Engineer: The target is a U-box domain-containing protein from Pentapetalae.

Target sequence: MLEIADPMQLVRLRPELFVELVRVLCDQISQQATKATLQLLVYICPRGRNKIKAAEAGVVPHLIDLLLNSSEKRVCEMILTVLDAVCRYAEGRSELLSHGAGLAIVSKKILRVSQVASERAVRILLSISKFCATINVLQEMLQLGVVAKLCLVLQLDCGSKTKERAREVLKLHARVWKNSPCIPTNLSSSYPD

Starting minibinder sequence: MTLEEAEELFSDDDFYHALSSADSAGNFFEEFSSPSGSSDKAKELAEKMSHSWQEVFGDVDDE

In silico complex, binder last:
């Protein structure tokens, strides 16, 4: 919207705006409308209580659905940026974890899209690792290959802050992960014992 | 190894299926780097991951 230049207007956005923005994402009328909506959410969600309003409007499951179907670099970067902002809020983290595919698709985009996308995805995983790391979540992260990807992040030139965050995630839960199988064995017959 | 090469290897589901039979991720990375069954890029990947594994988990006590 052309008139969103006043910082006080950005703090006072009504919850109904976020419901309408989520409806645009859900309806998927056009890629242009989706991209414009994502750009607006990137701009407003870090400000004030807007991340809370977005989470309460149900933005998280729709962003995950979009991310599952998106391969375009800029779209993935915008989705992950909004998810990172919303995951600063406890209900945003809870919505991501309860989707069923949220942890998987965020993890998959690491080292798959761009350095910006990897940075955002690792920030999301760090938020989960600090505040939502039940034994079931940690085992799911291992089964999804998160540990393997973060180990590789430490060895690549993908930014010192991204490496630092990856190391923090691994160190926080090292005892759990060191002693656990990486993937359930019954789903693969490709590796003989 | 470049970032693009790493991204291509991580899209290979066979790589992750091989992890399922290992005693631990560290053991998989060491075994996967064996010359008998791996491409040069997969071996390089496994060696890098083994170094990270040792850096992070080498200090962690276990039984």
């Amino acid at each position: 919207m052309l008139e969103i230049a006043d910082p006080m207007q950005l703090v006072r956005l009504r919850p109904e705006l976020f419901v309408e923005l989520v409806r645009v994402l859900c309806d998927q009328i056009s890629q242009q409308a989706t991209k414009a909506t994502l750009q607006l959410l990137v701009y407003i969600c870090p400000r004030g209580r807007n991340k809370i309003k977005a989470a309460e409007a149900g933005v998280v499951p729709h962003l995950i659905d979009l991310l599952l179907n998106s391969s375009e670099k800029r779209v993935c970067e915008m989705i992950l940026t909004v998810l990172d902002a919303v995951c600063r809020y406890a209900e945003g983290r809870s919505e991501l974890l309860s989707h069923g595919a949220g942890l998987a698709i965020v993890s998959k985009k690491i080292l798959r899209v761009s350095q910006v996308a990897s940075e955002r995805a690792v920030r999301i995983l760090l938020s989960i690792s600090k505040f939502c790391a039940t034994i079931n979540v940690l085992q799911e992260m291992l089964q999804l290959g998160v540990v393997a990807k973060l180990c590789l992040v430490l060895q690549l030139d993908c930014g010192s802050k991204t490496k630092e965050r990856a190391r923090e995630v691994l160190k926080l839960h090292a005892r759990v992960w060191k002693n656990s199988p990486c993937i359930p064995t019954n789903l693969s017959s490709s590796y003989p014992d | 190894m470049t970032l693009e090469e790493a991204e291509e290897l991580f899209s290979d589901d066979d790589f992750y299926h091989a992890l399922s039979s290992a005693d631990s991720a560290g053991n998989f990375f060491e075994e996967f780097s064996s010359p008998s069954g791996s491409s040069d890029k997969a071996k390089e990947l496994a060696e890098k991951m083994s170094h990270s594994w040792q850096e992070v988990f080498g200090d962690v006590d276990d039984e």

Analyst: The structures and every effect on binding discussed here are computed predictions, not measurements.

Engineer: What does M1R+E31D+L45H, written as M1→R + E31→D + L45→H, do to the starting binder?

Analyst: Predicted affinity falls. Neither the start nor this variant has a reliable placement on the target, so contacts cannot explain why. The start remains the running best.

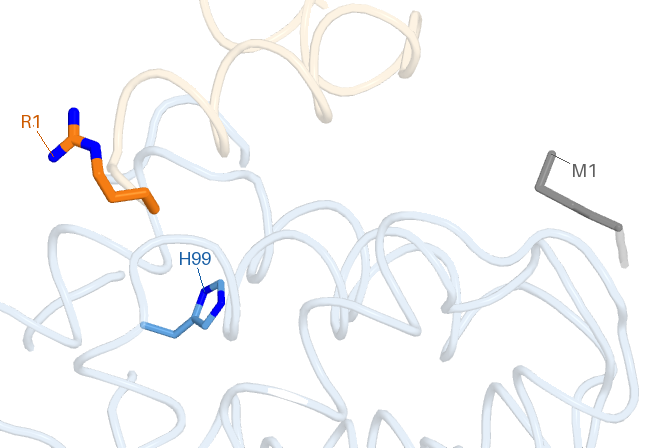
M1→R near target H99, with the old side chain gray, the new one orange and target residues blue. Each close-up shows one of several predicted models, with close polar atoms joined by dashes; some don't hold up in repeat predictions, and the text doesn't count them.

Engineer: And H17→Y + S21→W + W53→E?

Analyst: The predicted effect is negative. Helix 2 gains aromatic bulk and helix 4 trades a ring for a charge, but the binder's position stays uncertain.

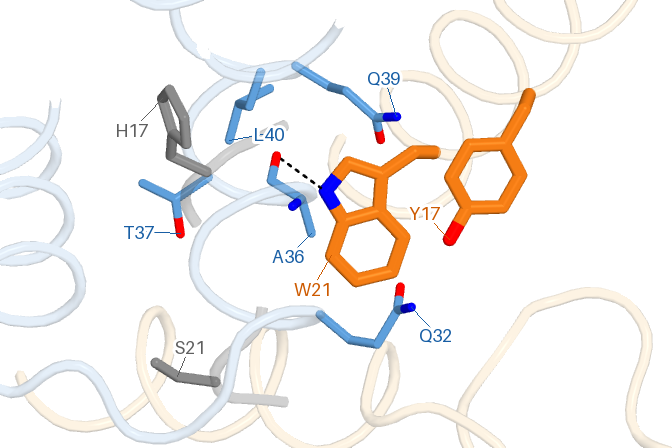
S21→W and H17→Y with target Q32, A36, T37, Q39 and L40.

Engineer: How about A6→N + F10→L in helix 1, with A22→D in a loop?

Analyst: Predicted affinity drops, again with no trustworthy interface to interpret.

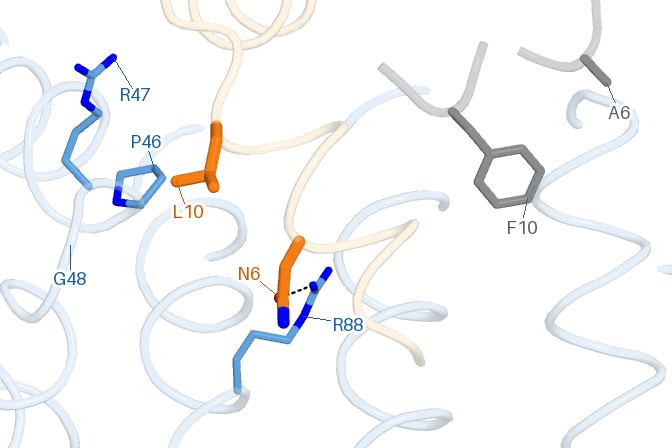
F10→L and A6→N with target P46, R47, G48 and R88.

Engineer: What about M1→E + V56→T?

Analyst: The predicted effect is negative. Both replace hydrophobic side chains with polar ones, but without a settled binding mode the cause is unclear.

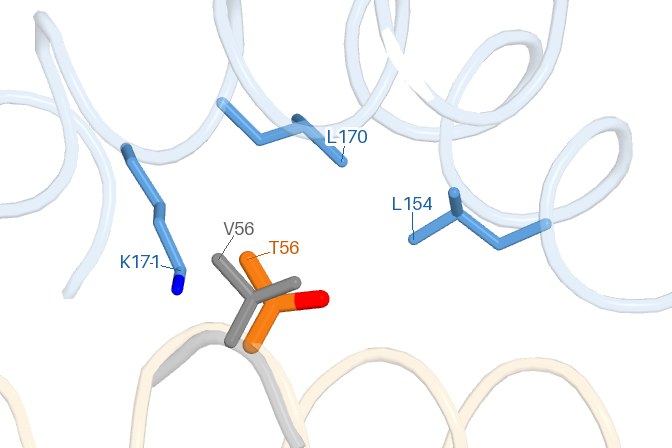
V56→T with target L154, L170 and K171.

Engineer: What happens with D23→K + W53→Y?

Analyst: Predicted affinity rises, and a defined interface appears. Binder Y53, in helix 4, rests against target C151 and P184, while the backbone of loop residue K23 hydrogen-bonds to that of target C182. Tyrosine may fit this nonpolar patch better than the larger tryptophan, though neither substitution is isolated. This becomes the running best.

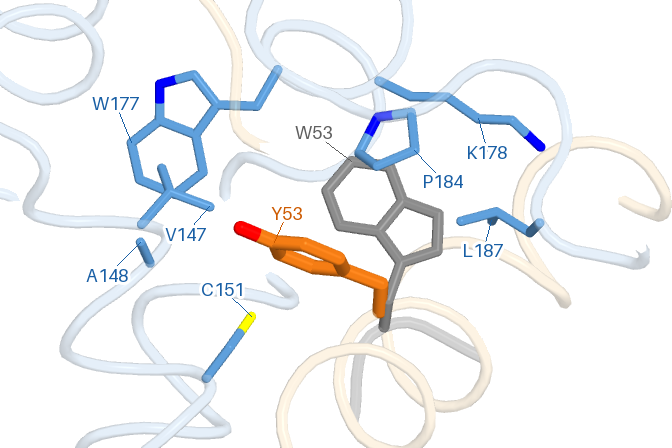
W53→Y with target V147, A148, C151, W177, K178, P184 and L187.

Engineer: From there, L3→E + Y16→E?

Analyst: Predicted affinity falls, and the placement becomes uncertain again. Binder L3, in helix 1, had lain against target Q115 and C158. Y16, in helix 2, had leaned on target K108 and K149 and hydrogen-bonded to the K108 backbone. Either loss could be responsible.

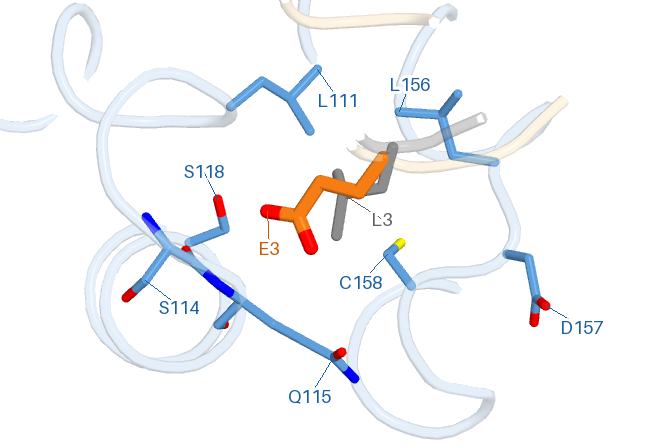
L3→E with target L111, S114, Q115, S118, L156, D157 and C158.

Engineer: And L45→Y + F57→L, both in helix 4?

Analyst: The predicted effect is negative, with no dependable binding mode left. In the running best, L45 meets target L152, and F57 nestles among target V147, A174, W177, K178 and I183, with a backbone hydrogen bond to K178. Leucine may underfill that pocket, or tyrosine may crowd position 45.

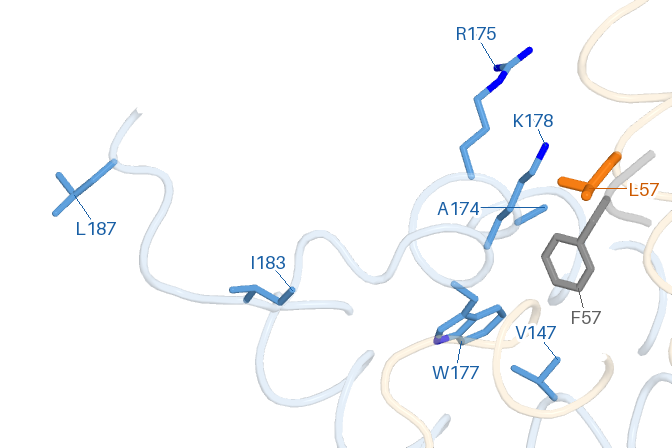
F57→L with target V147, A174, R175, W177, K178, I183 and L187.

Engineer: What do S20→I + K48→D + D61→P do?

Analyst: Predicted affinity rises, making this the running best. In helix 2, S20 only grazed target Q143, L144 and G145, whereas isoleucine settles on L144, a natural hydrophobic partner. In helix 4, D48 keeps the lysine's contact with target Q155 and adds L152. Loop position 61 only skims target K178 either way.

Elsewhere, binder M1 and F29 reach target L152 and L187, respectively, and S11 hydrogen-bonds to the target R112 backbone. The credit cannot be divided among the substitutions.

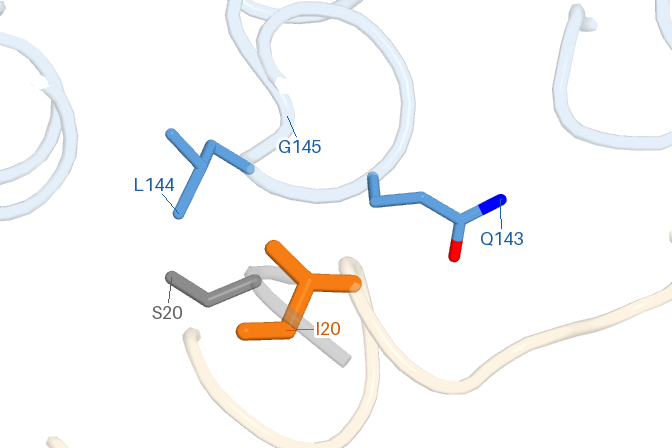
S20→I with target Q143, L144 and G145.

Engineer: Then S11→K + D48→L?

Analyst: The predicted effect is positive. L48 touches the same target residues as the aspartate, L152 and Q155, but a nonpolar side chain plausibly suits the neighboring leucine better. In helix 1, K11 gives up the serine's hydrogen bond and lies along target R112, which binder E7 now also meets. Binder M1 leaves target L152, and A6 leaves target L156. Both substitutions carry forward.

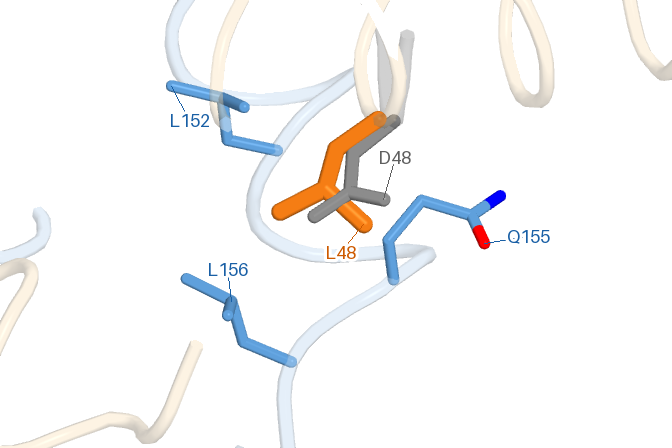
D48→L with target L152, Q155 and L156.

Engineer: How does L3→V + Y16→E + L19→F fare?

Analyst: Predicted affinity rises, and all three enter the running best. Where tyrosine leaned on the target's lysines, E16 forms salt bridges with K108, R112 and K149, matching their positive charge. F19, in helix 2, spreads over target A148, K149 and L152, where leucine only brushed A148. V3 keeps target Q115 and adds D157 and C158. Binder M1, M49 and E55 also gain contacts, while S52 loses a hydrogen bond to target Q155.

Y16→E was also in the unfavorable variant with L3→E, so that result may reflect the glutamate at position 3 or the different background.

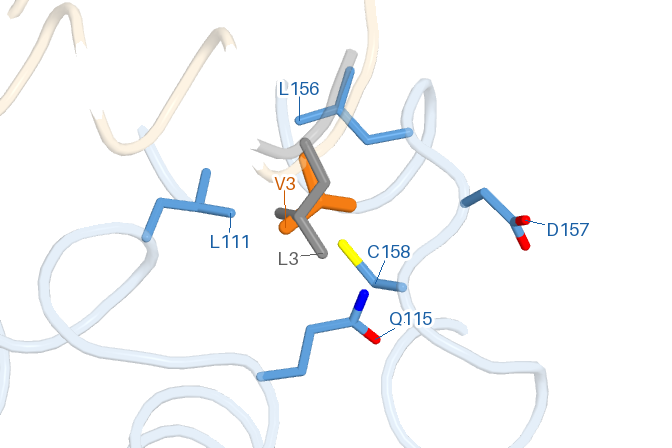
L3→V with target L111, Q115, L156, D157 and C158.

Engineer: What about G26→S + L48→K + S50→L?

Analyst: Predicted affinity falls. S26, in helix 3, gains a hydrogen bond to the target S190 backbone, and position 50 stays peripheral. K48, however, contacts target Q155 and L156 and no longer L152. Binder E16 also loses its salt bridge to target K108, and E55 its backbone hydrogen bond to target K171. These losses may outweigh the new bond.

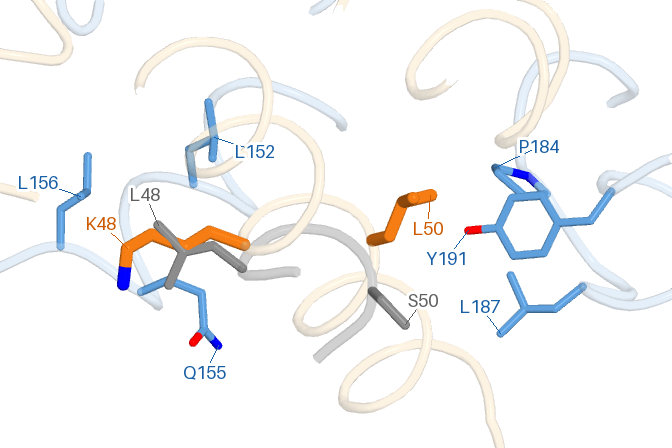
L48→K and S50→L with target L152, Q155, L156, P184, L187 and Y191.

Engineer: And H51→A + E63→N?

Analyst: Predicted affinity is essentially unchanged, so the running best stands. Helix 4 position 51 largely lets go of target Q155, as terminal position 63 does of target N179. Binder S52 takes over from E55 in hydrogen-bonding to Q155. Neither original side chain seems essential.

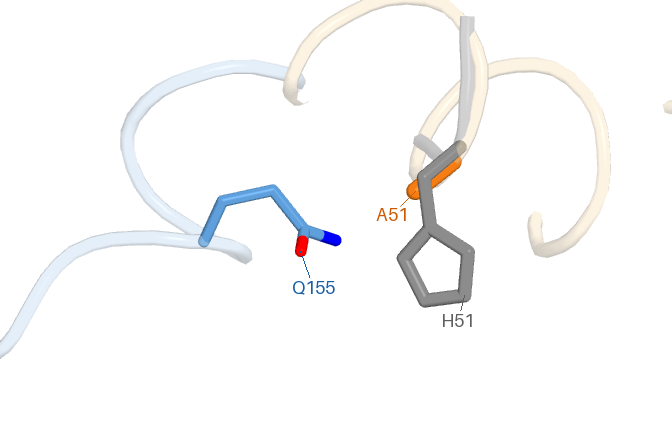
H51→A with target Q155.

Engineer: What comes of I20→Q + A46→W + S52→L?

Analyst: Predicted affinity falls sharply, and the binder has no convincing placement. I20 had covered target L144 and G145. In helix 4, A46 sat against target Y191, and S52 against C151 and Q155, hydrogen-bonding to the C151 backbone. Enlarging these small residues could force the surfaces apart, and glutamine weakens a hydrophobic contact, but the effects are not separable.

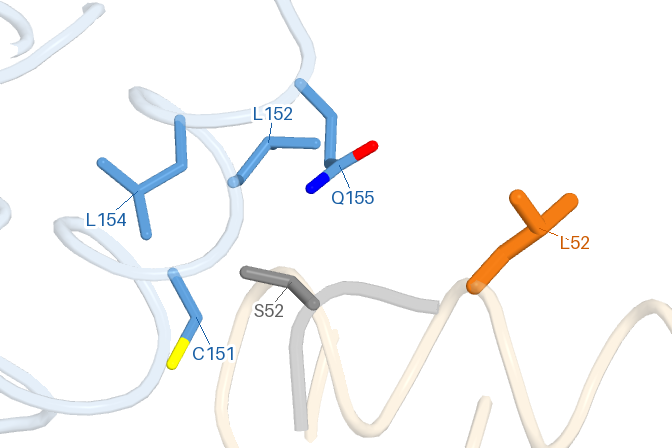
S52→L with target C151, L152, L154 and Q155.

Engineer: How about E16→A + L48→G?

Analyst: The predicted effect is strongly negative. Alanine loses the salt bridges to target K108, R112 and K149, keeping only a faint touch on R112. Glycine abandons target L152, scarcely reaches Q155 and may destabilize helix 4. Binder Y53 also leaves target C151. New contacts from binder E7 and S52 apparently do not compensate.

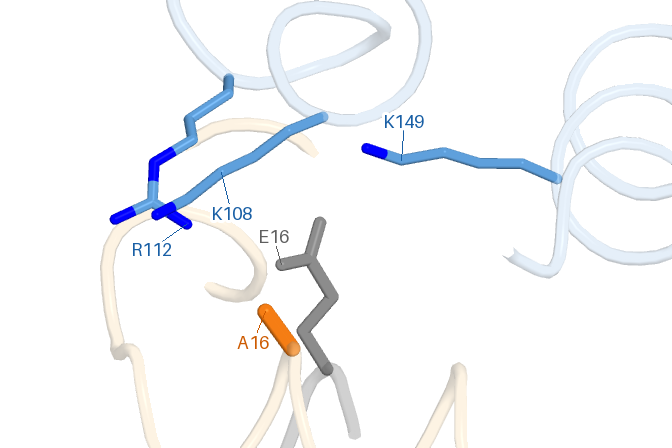
E16→A with target K108, R112 and K149.

Engineer: And E16→P + E63→V?

Analyst: Predicted affinity drops steeply. P16 makes no lasting contact with the target, the binder shifts, and its F19 slips off target L152. V63 still meets target N179, as the glutamate did, so position 16 is the likelier cause. Proline removes the charge and may also distort helix 2.

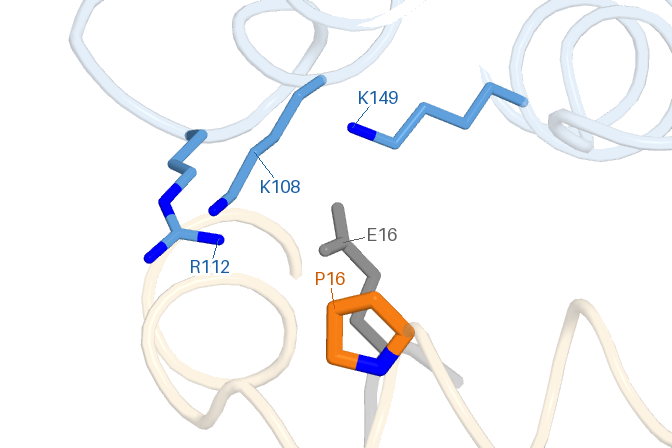
E16→P with target K108, R112 and K149.

Engineer: What about F19→Y + V56→T + F57→L?

Analyst: The predicted effect is large and negative, and the placement is no longer reliable. Tyrosine adds a hydroxyl where F19 covered target A148, K149 and L152, and threonine adds one where V56 met target L170. Leucine removes the ring from the pocket by target W177. Both variants containing F57→L lose their defined interface, which suggests the ring matters, though it is never changed alone.

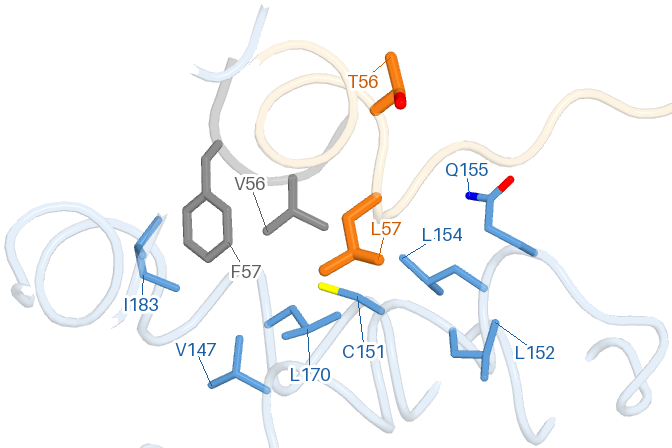
F57→L and V56→T with target V147, C151, L152, L154, Q155, L170 and I183.

Engineer: Which design is best overall?

Analyst: The one completed by L3→V + Y16→E + L19→F, which also carries S11→K, S20→I, D23→K, K48→L, W53→Y and D61→P. Its predicted affinity is far above the start's, and its interface is modelled with confidence.

Final sequence: MTVEEAEELFKDDDFEHAFISAKSAGNFFEEFSSPSGSSDKAKELAELMSHSYQEVFGDVPDE

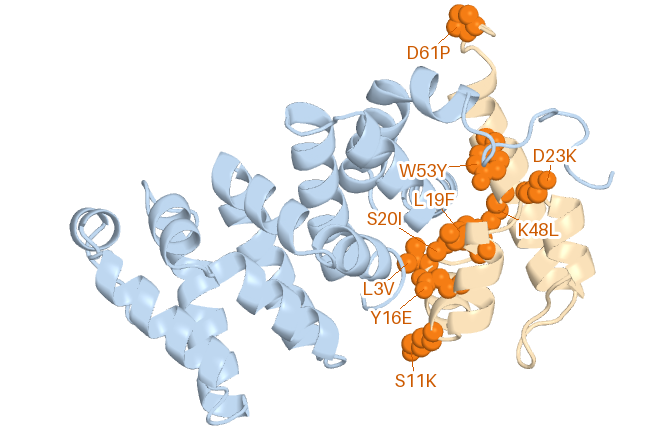
The whole final complex, with the target pale blue, the binder pale orange and side chains that differ from the start as orange spheres.

Engineer: What does this target want from a binder?

Analyst: The predictions favor hydrophobic coverage flanked by acidic residues, though the evidence comes from combined substitutions. Binder F19, L45, L48 and M49 gather around target L152, with I20 on L144 and V3 by C158. Aromatic rings suit binder position 53, against target C151 and P184, and position 57, in the pocket by W177, with V56 nearby on target L170.

The target's basic patch of K108, R112 and K149 favors glutamate at binder position 16, supported by D13. Binder E55, D59 and D62 pair with target R167, K171 and K178, respectively. Positions 51 and 63 appear tolerant.

The predictions argue against removing the charge at 16, putting lysine or glycine at 48, shrinking F57, enlarging A46 and S52, or making the nonpolar contacts at 3, 19, 20 and 56 more polar.